Engineer: The site on this acyl carrier protein from Actinomycetota is mostly helical, with exposed hydrophobic side chains among many carboxylates. How does a nanobody cover such a surface when burying charge is costly?

The target is: MSQVDRNVVVDVVRNQLADILEIDPSSINEGHSFADDLGADSIALIELVDCLEQEFSQTLPDFQFDDDDLVNLRTVADAVDYIVRAHG

The starting nanobody is: EVQLVESGGGLVQAGGSLRLSCAASGFTFSDYRLGWYRQAPGKQRVVVASIFRSGKTRYPDSVKGRFTISRDNAKNTVYLQMNSLKPEDTAVYYCAKRFLDDGIFSTHWGQGTQVTVSS

Folding the sequences together gives this model.
Amino acid sequence: MSQVDRNVVVDVVRNQLADILEIDPSSINEGHSFADDLGADSIALIELVDCLEQEFSQTLPDFQFDDDDLVNLRTVADAVDYIVRAHG
Amino acid sequence: EVQLVESGGGLVQAGGSLRLSCAASGFTFSDYRLGWYRQAPGKQRVVVASIFRSGKTRYPDSVKGRFTISRDNAKNTVYLQMNSLKPEDTAVYYCAKRFLDDGIFSTHWGQGTQVTVSS
């Protein structure tokens, strides 16, 4: 049903994560791991997942991260790729 | 053990208001984002309000300006004030909290409370 521009997804993920961590979005790269590079704690990760579900469910009804897939989302790029695949 | 118990639903006329409550226990309430969701007949469950650890709130466009989420950390309770209700707001409303333990996500849902908006 929906197609999405990967660059738009990158910007949304970067901005949401920057807001949660209270850092400059320009300091976030796709290769960064949430825990090791960005210092995100478990609560920040929960908030990110919830923010992204809320944001992208407006463009893809029923969009949710599958809980089993979340164990494999370690980097910013992993989250972006997941969202892009779910839209395409 | 985590518990989320919704209350405050009912039948209301279009244009009316309701306030939902979600009593929470079994976790450090003030540390977590909480959300209100709804499921209309024949549709999937969707988020209608979020309140974050910081106190920041977010709403989808469909309810923005009409719904307000708030929390009382002393009472471990999250609220949803719903104003200017429309028949399309008819749904079962749930509060929910996501967990992350050792890289494993899970979501705890309340039992839900029915809201019916008549024309």

Analyst: We can compare variants step by step, each against the baseline, meaning the best design so far. All structures and changes in binding here are predictions, not measurements. Numbering runs sequentially along each chain, without an antibody scheme.

Engineer: What does F105->H/S106->N do in CDR3?

Analyst: Predicted binding is sharply reduced. F105 lies against the target's I46, V49 and L70, while S106 only grazes its D67. The variant cannot be placed reliably. Lost hydrophobic contact may contribute, but the two mutations are not separated.

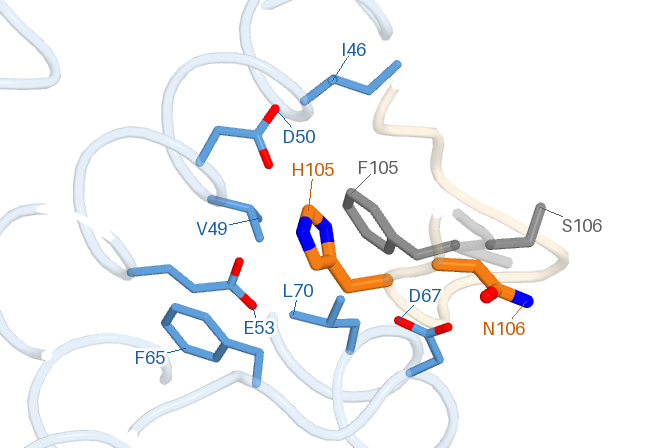
F105->H/S106->N laid onto the earlier pose, with old side chains gray, new ones orange, and target residues including I46, V49 and L70 blue. The close-ups each come from a single predicted structure, whose polar contacts are dashed; the text follows the consensus of the predictions, so the two can differ.

Engineer: And R53->S, in CDR2?

Analyst: It underperforms in silico. R53 forms a salt bridge with target D41, rests on I43 and hydrogen-bonds through its backbone to E47. The serine variant has no dependable pose, but so short a side chain presumably cannot replace the charge pairing.

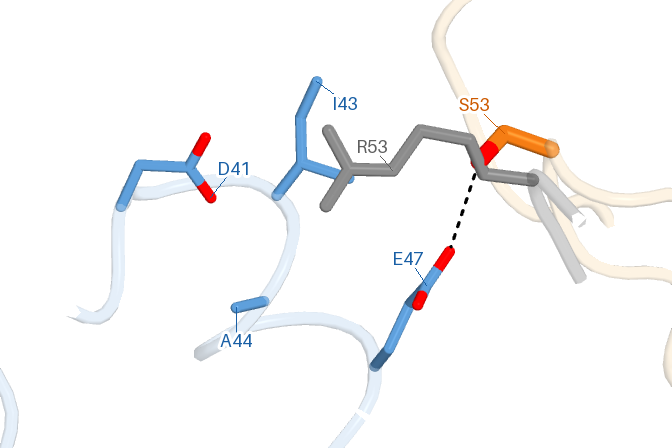
R53->S beside target D41, I43 and E47.

Engineer: What about R33->P/R58->Y, spanning CDR1 and CDR2?

Analyst: Predicted binding is improved, and this becomes the baseline. Proline keeps position 33 against target E47 but gives up a salt bridge to D50. Tyrosine trades polar bonds with target Q16 and D19 for contact with C51. Nearby, the binder's F52 gains packing and R53 pairs with target E47. Neither mutation can take the credit alone.

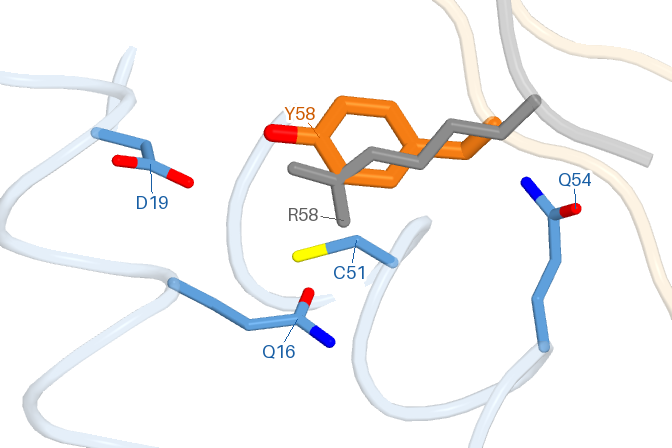
R58->Y with target Q16, D19 and C51.

Engineer: How does F105->R fare?

Analyst: Predicted binding is essentially unchanged, so F105 stays. Arginine still touches target V49 and L70 and adds salt bridges to D50, E53 and D67. However, contact with target I46 goes, as do the binder's V47 and S50 contacts with target Q54. Gains and losses may cancel.

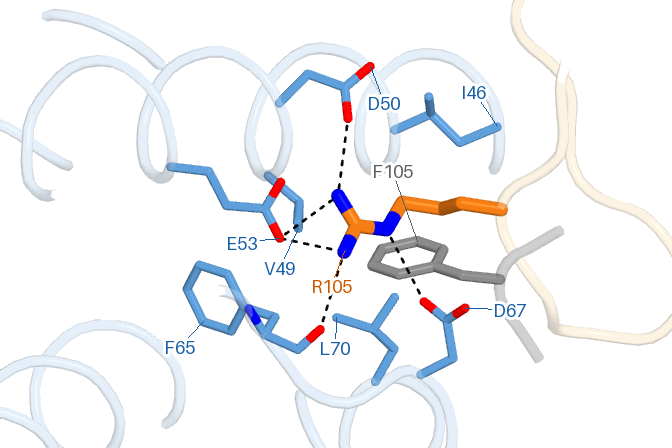
F105->R among target V49, D50, E53, D67 and L70.

Engineer: What does arginine do in CDR2, with F52->R?

Analyst: It performs about like the baseline in silico and is not kept. F52 covers target I20, E47, D50 and C51. Arginine retains the first two and reaches D19 for a salt bridge, apparently an even trade.

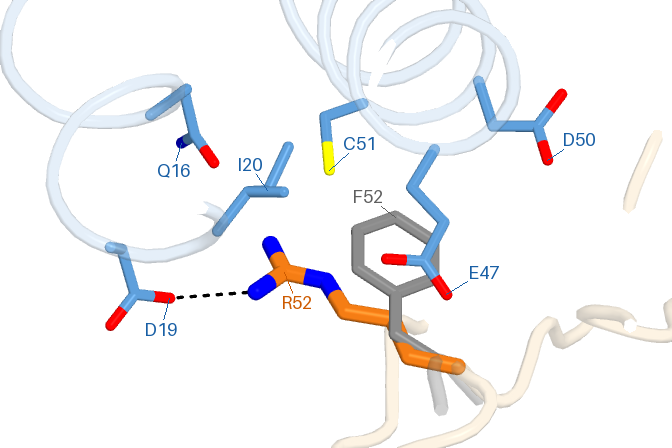
F52->R near target D19, I20 and E47.

Engineer: And F52->L?

Analyst: Again predicted binding is about unchanged, and F52 remains. Leucine keeps contact with target E47 and C51 but not I20 or D50, suggesting that the ring's extra packing is worth little by itself.

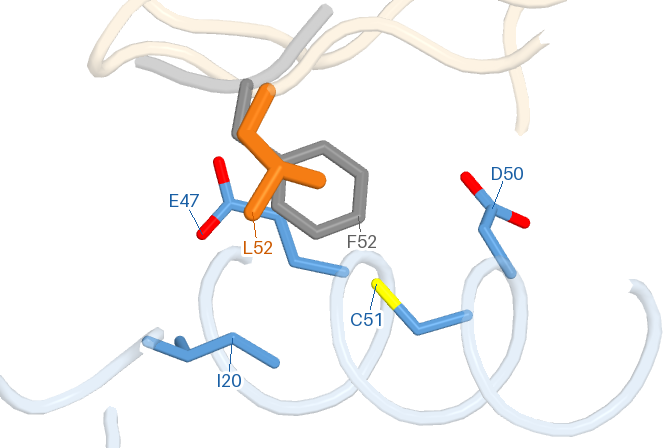
F52->L against target I20, E47, D50 and C51.

Engineer: What about F52->Y?

Analyst: This is predicted to strengthen binding, and it joins the baseline. The ring still lies over target E47, D50 and C51, and tyrosine adds hydrogen bonds to D50 and the backbone of E47 and C51. Since the only chemical addition is a hydroxyl, those bonds are the likely reason.

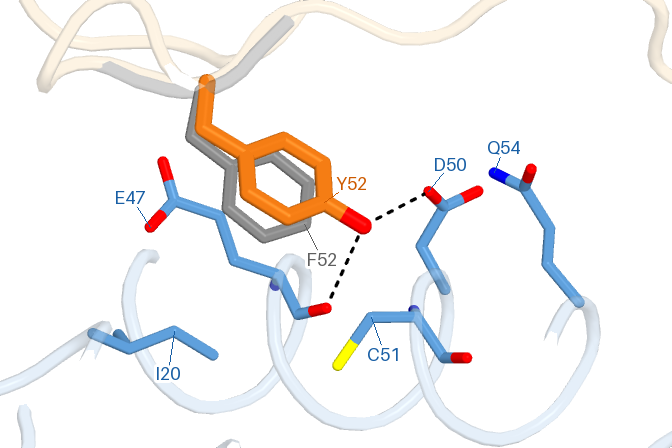
F52->Y with target E47, D50 and C51.

Engineer: How does the CDR2 pair R53->Q/Y59->S compare?

Analyst: It underperforms badly in silico. Glutamine loses the salt bridges to target D41 and E47 and merely brushes I43. Y59 has only marginal contact with target Q54, and serine has no steady partner. Given R53->S, losing arginine is the likelier cause, though Y59->S may contribute.

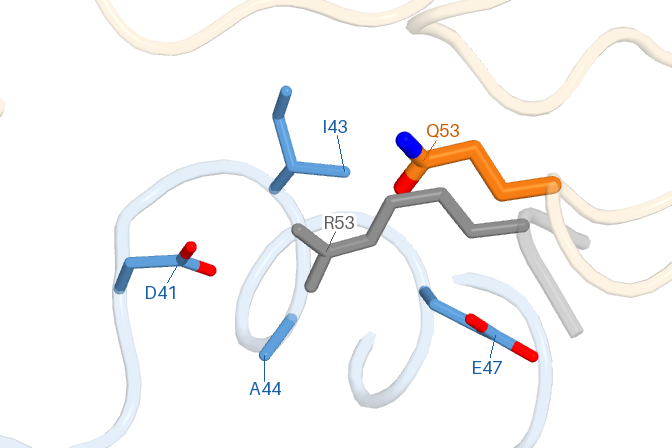
R53->Q beside target D41, I43 and E47.

Engineer: And Y59->F alone?

Analyst: Predicted binding holds level, and Y59 stays. Either ring only skims target Q54, so this hydroxyl appears to do little at the interface.

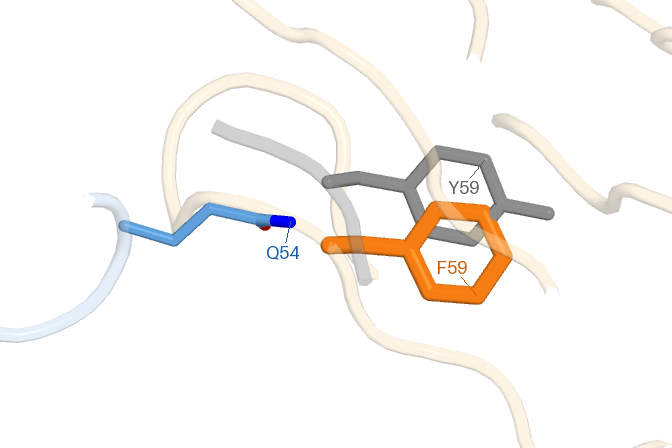
Y59->F near target Q54.

Engineer: What happens with S50->T/Y52->F, both in CDR2?

Analyst: Predicted binding is greatly reduced. S50 and Y52 each hydrogen-bond to target D50, and both bonds disappear, although threonine still bonds to target Q54 and phenylalanine keeps the packing. A covered carboxylate stripped of those partners could explain the drop, but the step does not apportion it.

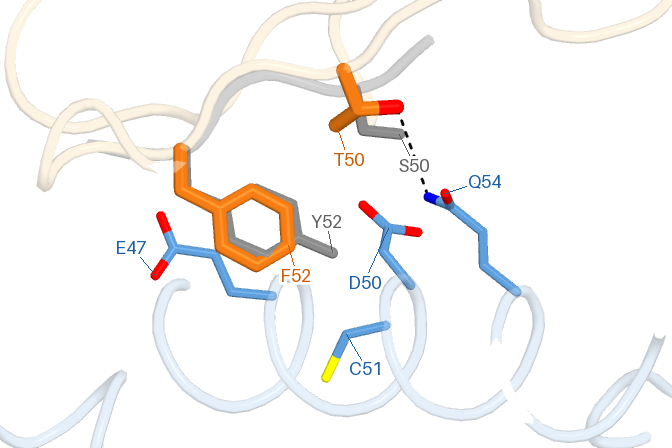
S50->T/Y52->F with target E47, D50, C51 and Q54.

Engineer: And Y52->L/R53->S?

Analyst: That pair is predicted to weaken binding severely. Leucine touches target E47 and C51 without tyrosine's hydrogen bonds. Serine bonds to target E47 but loses the salt bridges and the contact with I43. Earlier steps suggest that both losses matter.

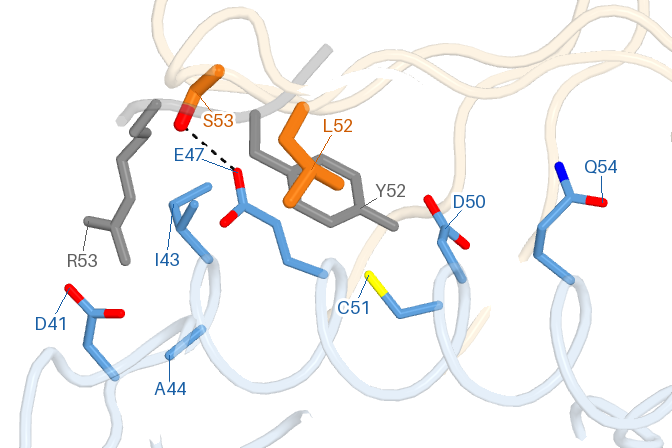
Y52->L/R53->S among target D41, I43, E47, D50 and C51.

Engineer: What does Y58->F do?

Analyst: Predicted binding is effectively unchanged, so the baseline stands. Phenylalanine keeps the packing against target Q16 and C51, and the lost hydrogen bond to Q16 seems dispensable.

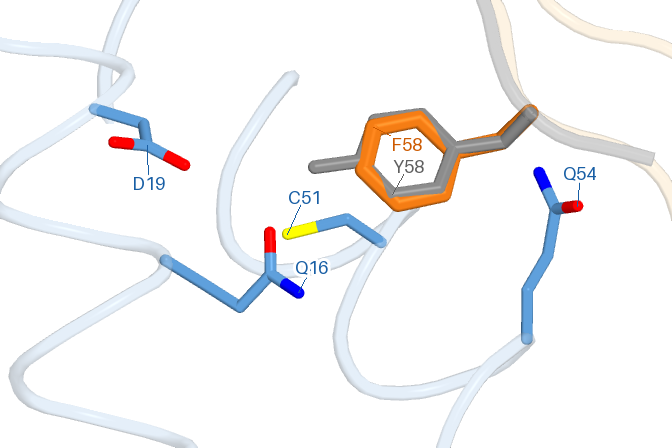
Y58->F beside target Q16 and C51.

Engineer: How about D31->S/Y58->R, in CDR1 and CDR2?

Analyst: It outperforms the baseline in silico, and both mutations carry forward. Arginine, the starting residue at 58, now leaves target Q16, lies against C51 and Q54, and pairs with E55. Position 31 hardly reaches target I43 either way, though removing a negative charge near an acidic target may help. The two effects are not isolated, and the gain comes despite lost salt bridges to target E47 and D50.

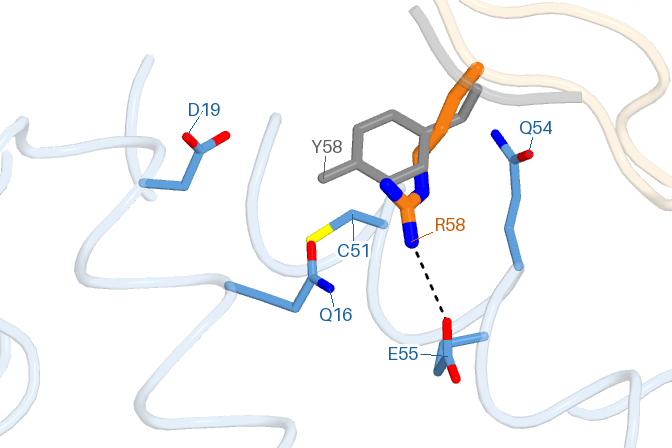
Y58->R with target Q16, C51, Q54 and E55.

Engineer: What about P33->N/G103->L, in CDR1 and CDR3?

Analyst: Predicted binding is reduced by a wide margin. P33 sits against target I43, I46 and E47, while G103 just skirts target V71. No reliable pose emerges, so there are no new contacts to explain it. Replacing proline and glycine could disturb the shape of either loop.

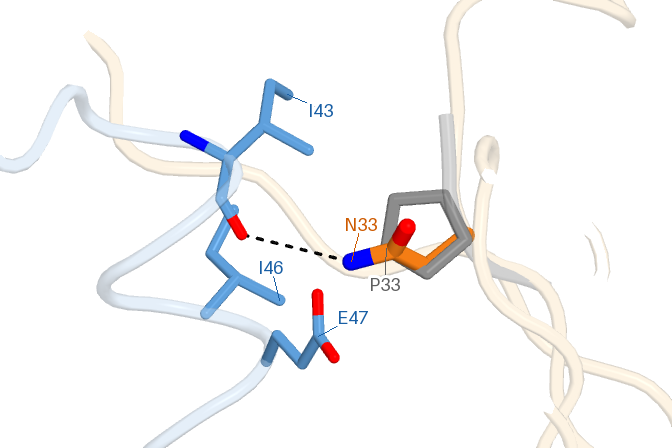
P33->N near target I43, I46 and E47.

Engineer: And Y52->D?

Analyst: It is predicted to weaken binding greatly. Aspartate gives up the hydrogen bonds to target D50 and C51 and puts a negative charge beside E47. Since leucine and arginine can each stand in for phenylalanine here, repulsion probably adds to the cost of losing tyrosine.

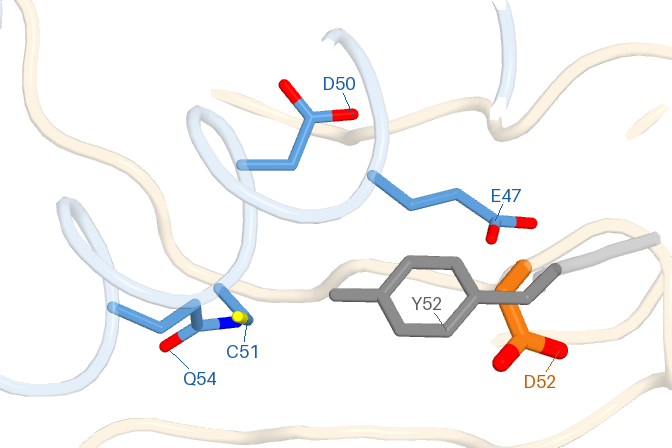
Y52->D with target E47, D50 and C51.

Engineer: What does L100->V do in CDR3?

Analyst: Predicted binding is improved, and valine enters the baseline. Leucine touches target S42 and L45, whereas valine touches S42 and I46. The shorter, branched side chain may fit this helix better, but some packing is lost elsewhere, and the contacts do not clearly explain the gain.

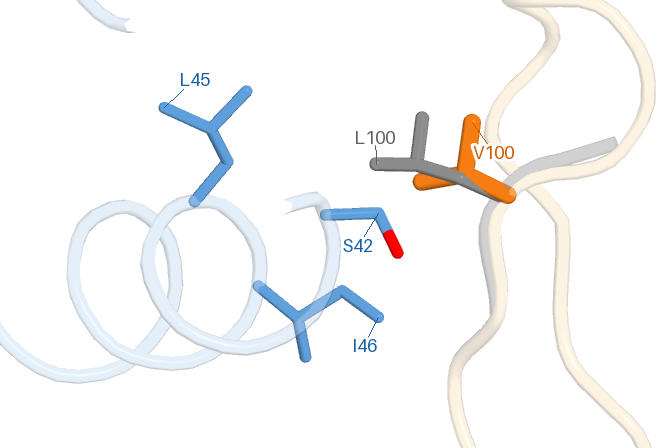
L100->V against target S42, L45 and I46.

Engineer: And S50->L?

Analyst: It underperforms in silico. Leucine presses against target D50 and C51, where serine offers hydrogen bonds to D50 and Q54. The binder's Y52 also loses its bond to target D50. New packing apparently does not repay that carboxylate for its lost partners.

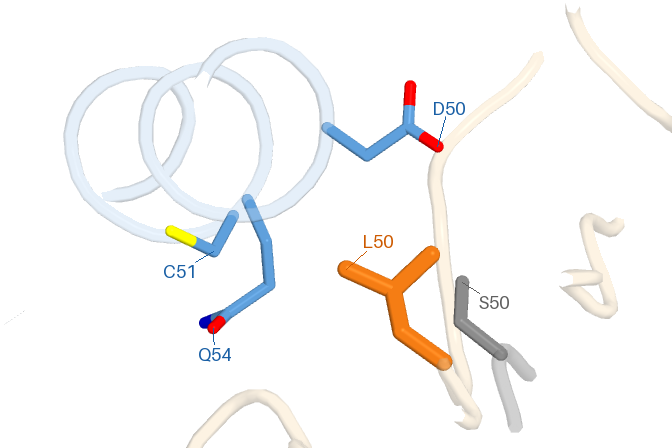
S50->L beside target D50, C51 and Q54.

Engineer: How does P33->Q/K56->E fare, across CDR1 and CDR2?

Analyst: Predicted binding is strongly reduced, and the nanobody shifts on the target. Position 33 leaves target I43 and E47 for glancing contacts with D50, E53 and Q64. Glutamate at 56 loses lysine's salt bridge to target D19. Either the charge reversal or the loss of proline could drive this.

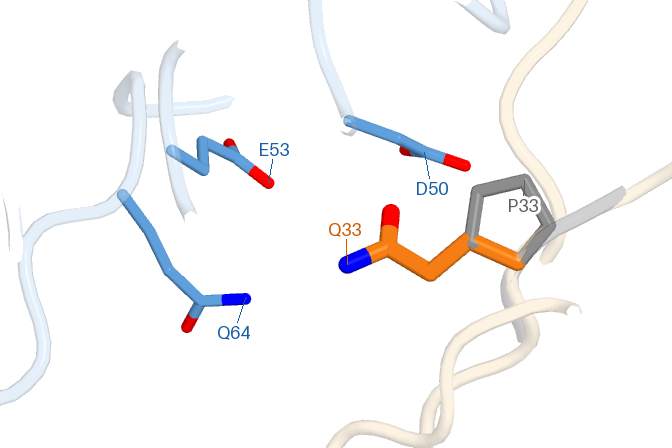
P33->Q near target D50, E53 and Q64, with the old binder laid onto the new pose.

Engineer: And S50->D/R58->K?

Analyst: It underperforms heavily in silico. Lysine preserves the salt bridge to target E55. The binder's new aspartate still bonds to target Q54 but sits close to the target's own D50, which also loses its contacts with binder Y52. Repulsion is the likelier cause, though neither mutation appears alone.

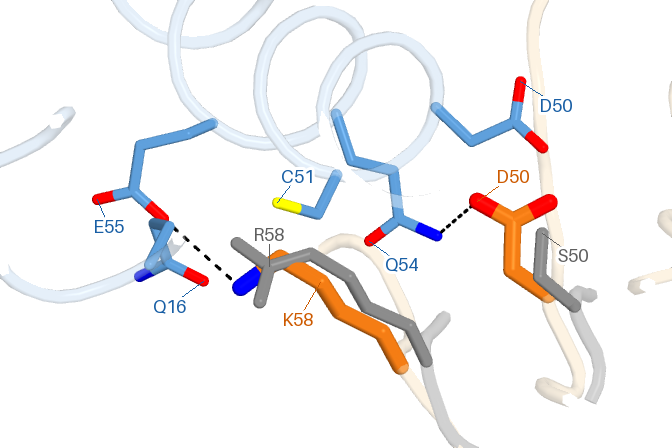
S50->D/R58->K among target D50, C51, Q54 and E55.

Engineer: Which design ranks highest overall?

Analyst: The one carrying D31->S/R33->P/F52->Y/L100->V, with arginine back at 58. It far outperforms the start in silico, and its interface is modelled with confidence.

Its sequence is: EVQLVESGGGLVQAGGSLRLSCAASGFTFSSYPLGWYRQAPGKQRVVVASIYRSGKTRYPDSVKGRFTISRDNAKNTVYLQMNSLKPEDTAVYYCAKRFVDDGIFSTHWGQGTQVTVSS

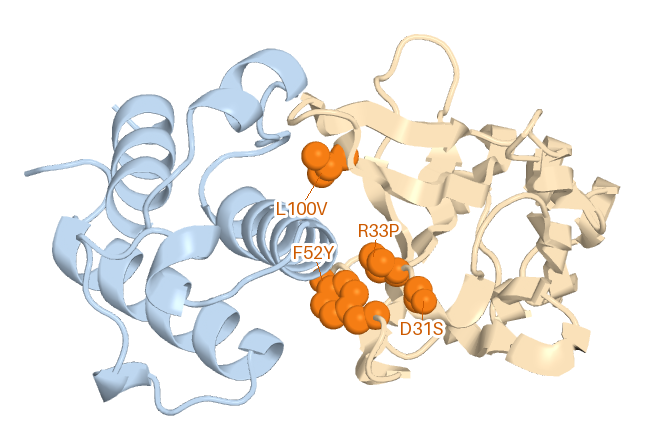
The whole final complex, with the target pale blue, the binder pale orange and side chains that differ from the start as orange spheres.

Engineer: So what does this target want from a binder?

Analyst: The predictions favor neutral hydrogen-bond donors around target D50: a small serine at binder position 50 and a tyrosine at 52, whose ring also packs along the helix. Around them they favor basic side chains with specific acidic partners: binder R53 with target D41, K56 with D19, R58 with E55, and R98 with E53 and D67. The evidence is most direct for R53, while R98 is never varied.

For the hydrophobic surface around target I43, I46 and L70, the favored design uses compact P33 and V100 along with F105, though proline's contribution is never isolated. Extra arginine at binder position 52 or 105 brings no predicted gain, so more salt bridges are not automatically better. The predictions argue against shortening R53 to a neutral residue, covering target D50 without hydrogen-bonding to it, and placing acidic side chains in CDR2 opposite the target's carboxylates.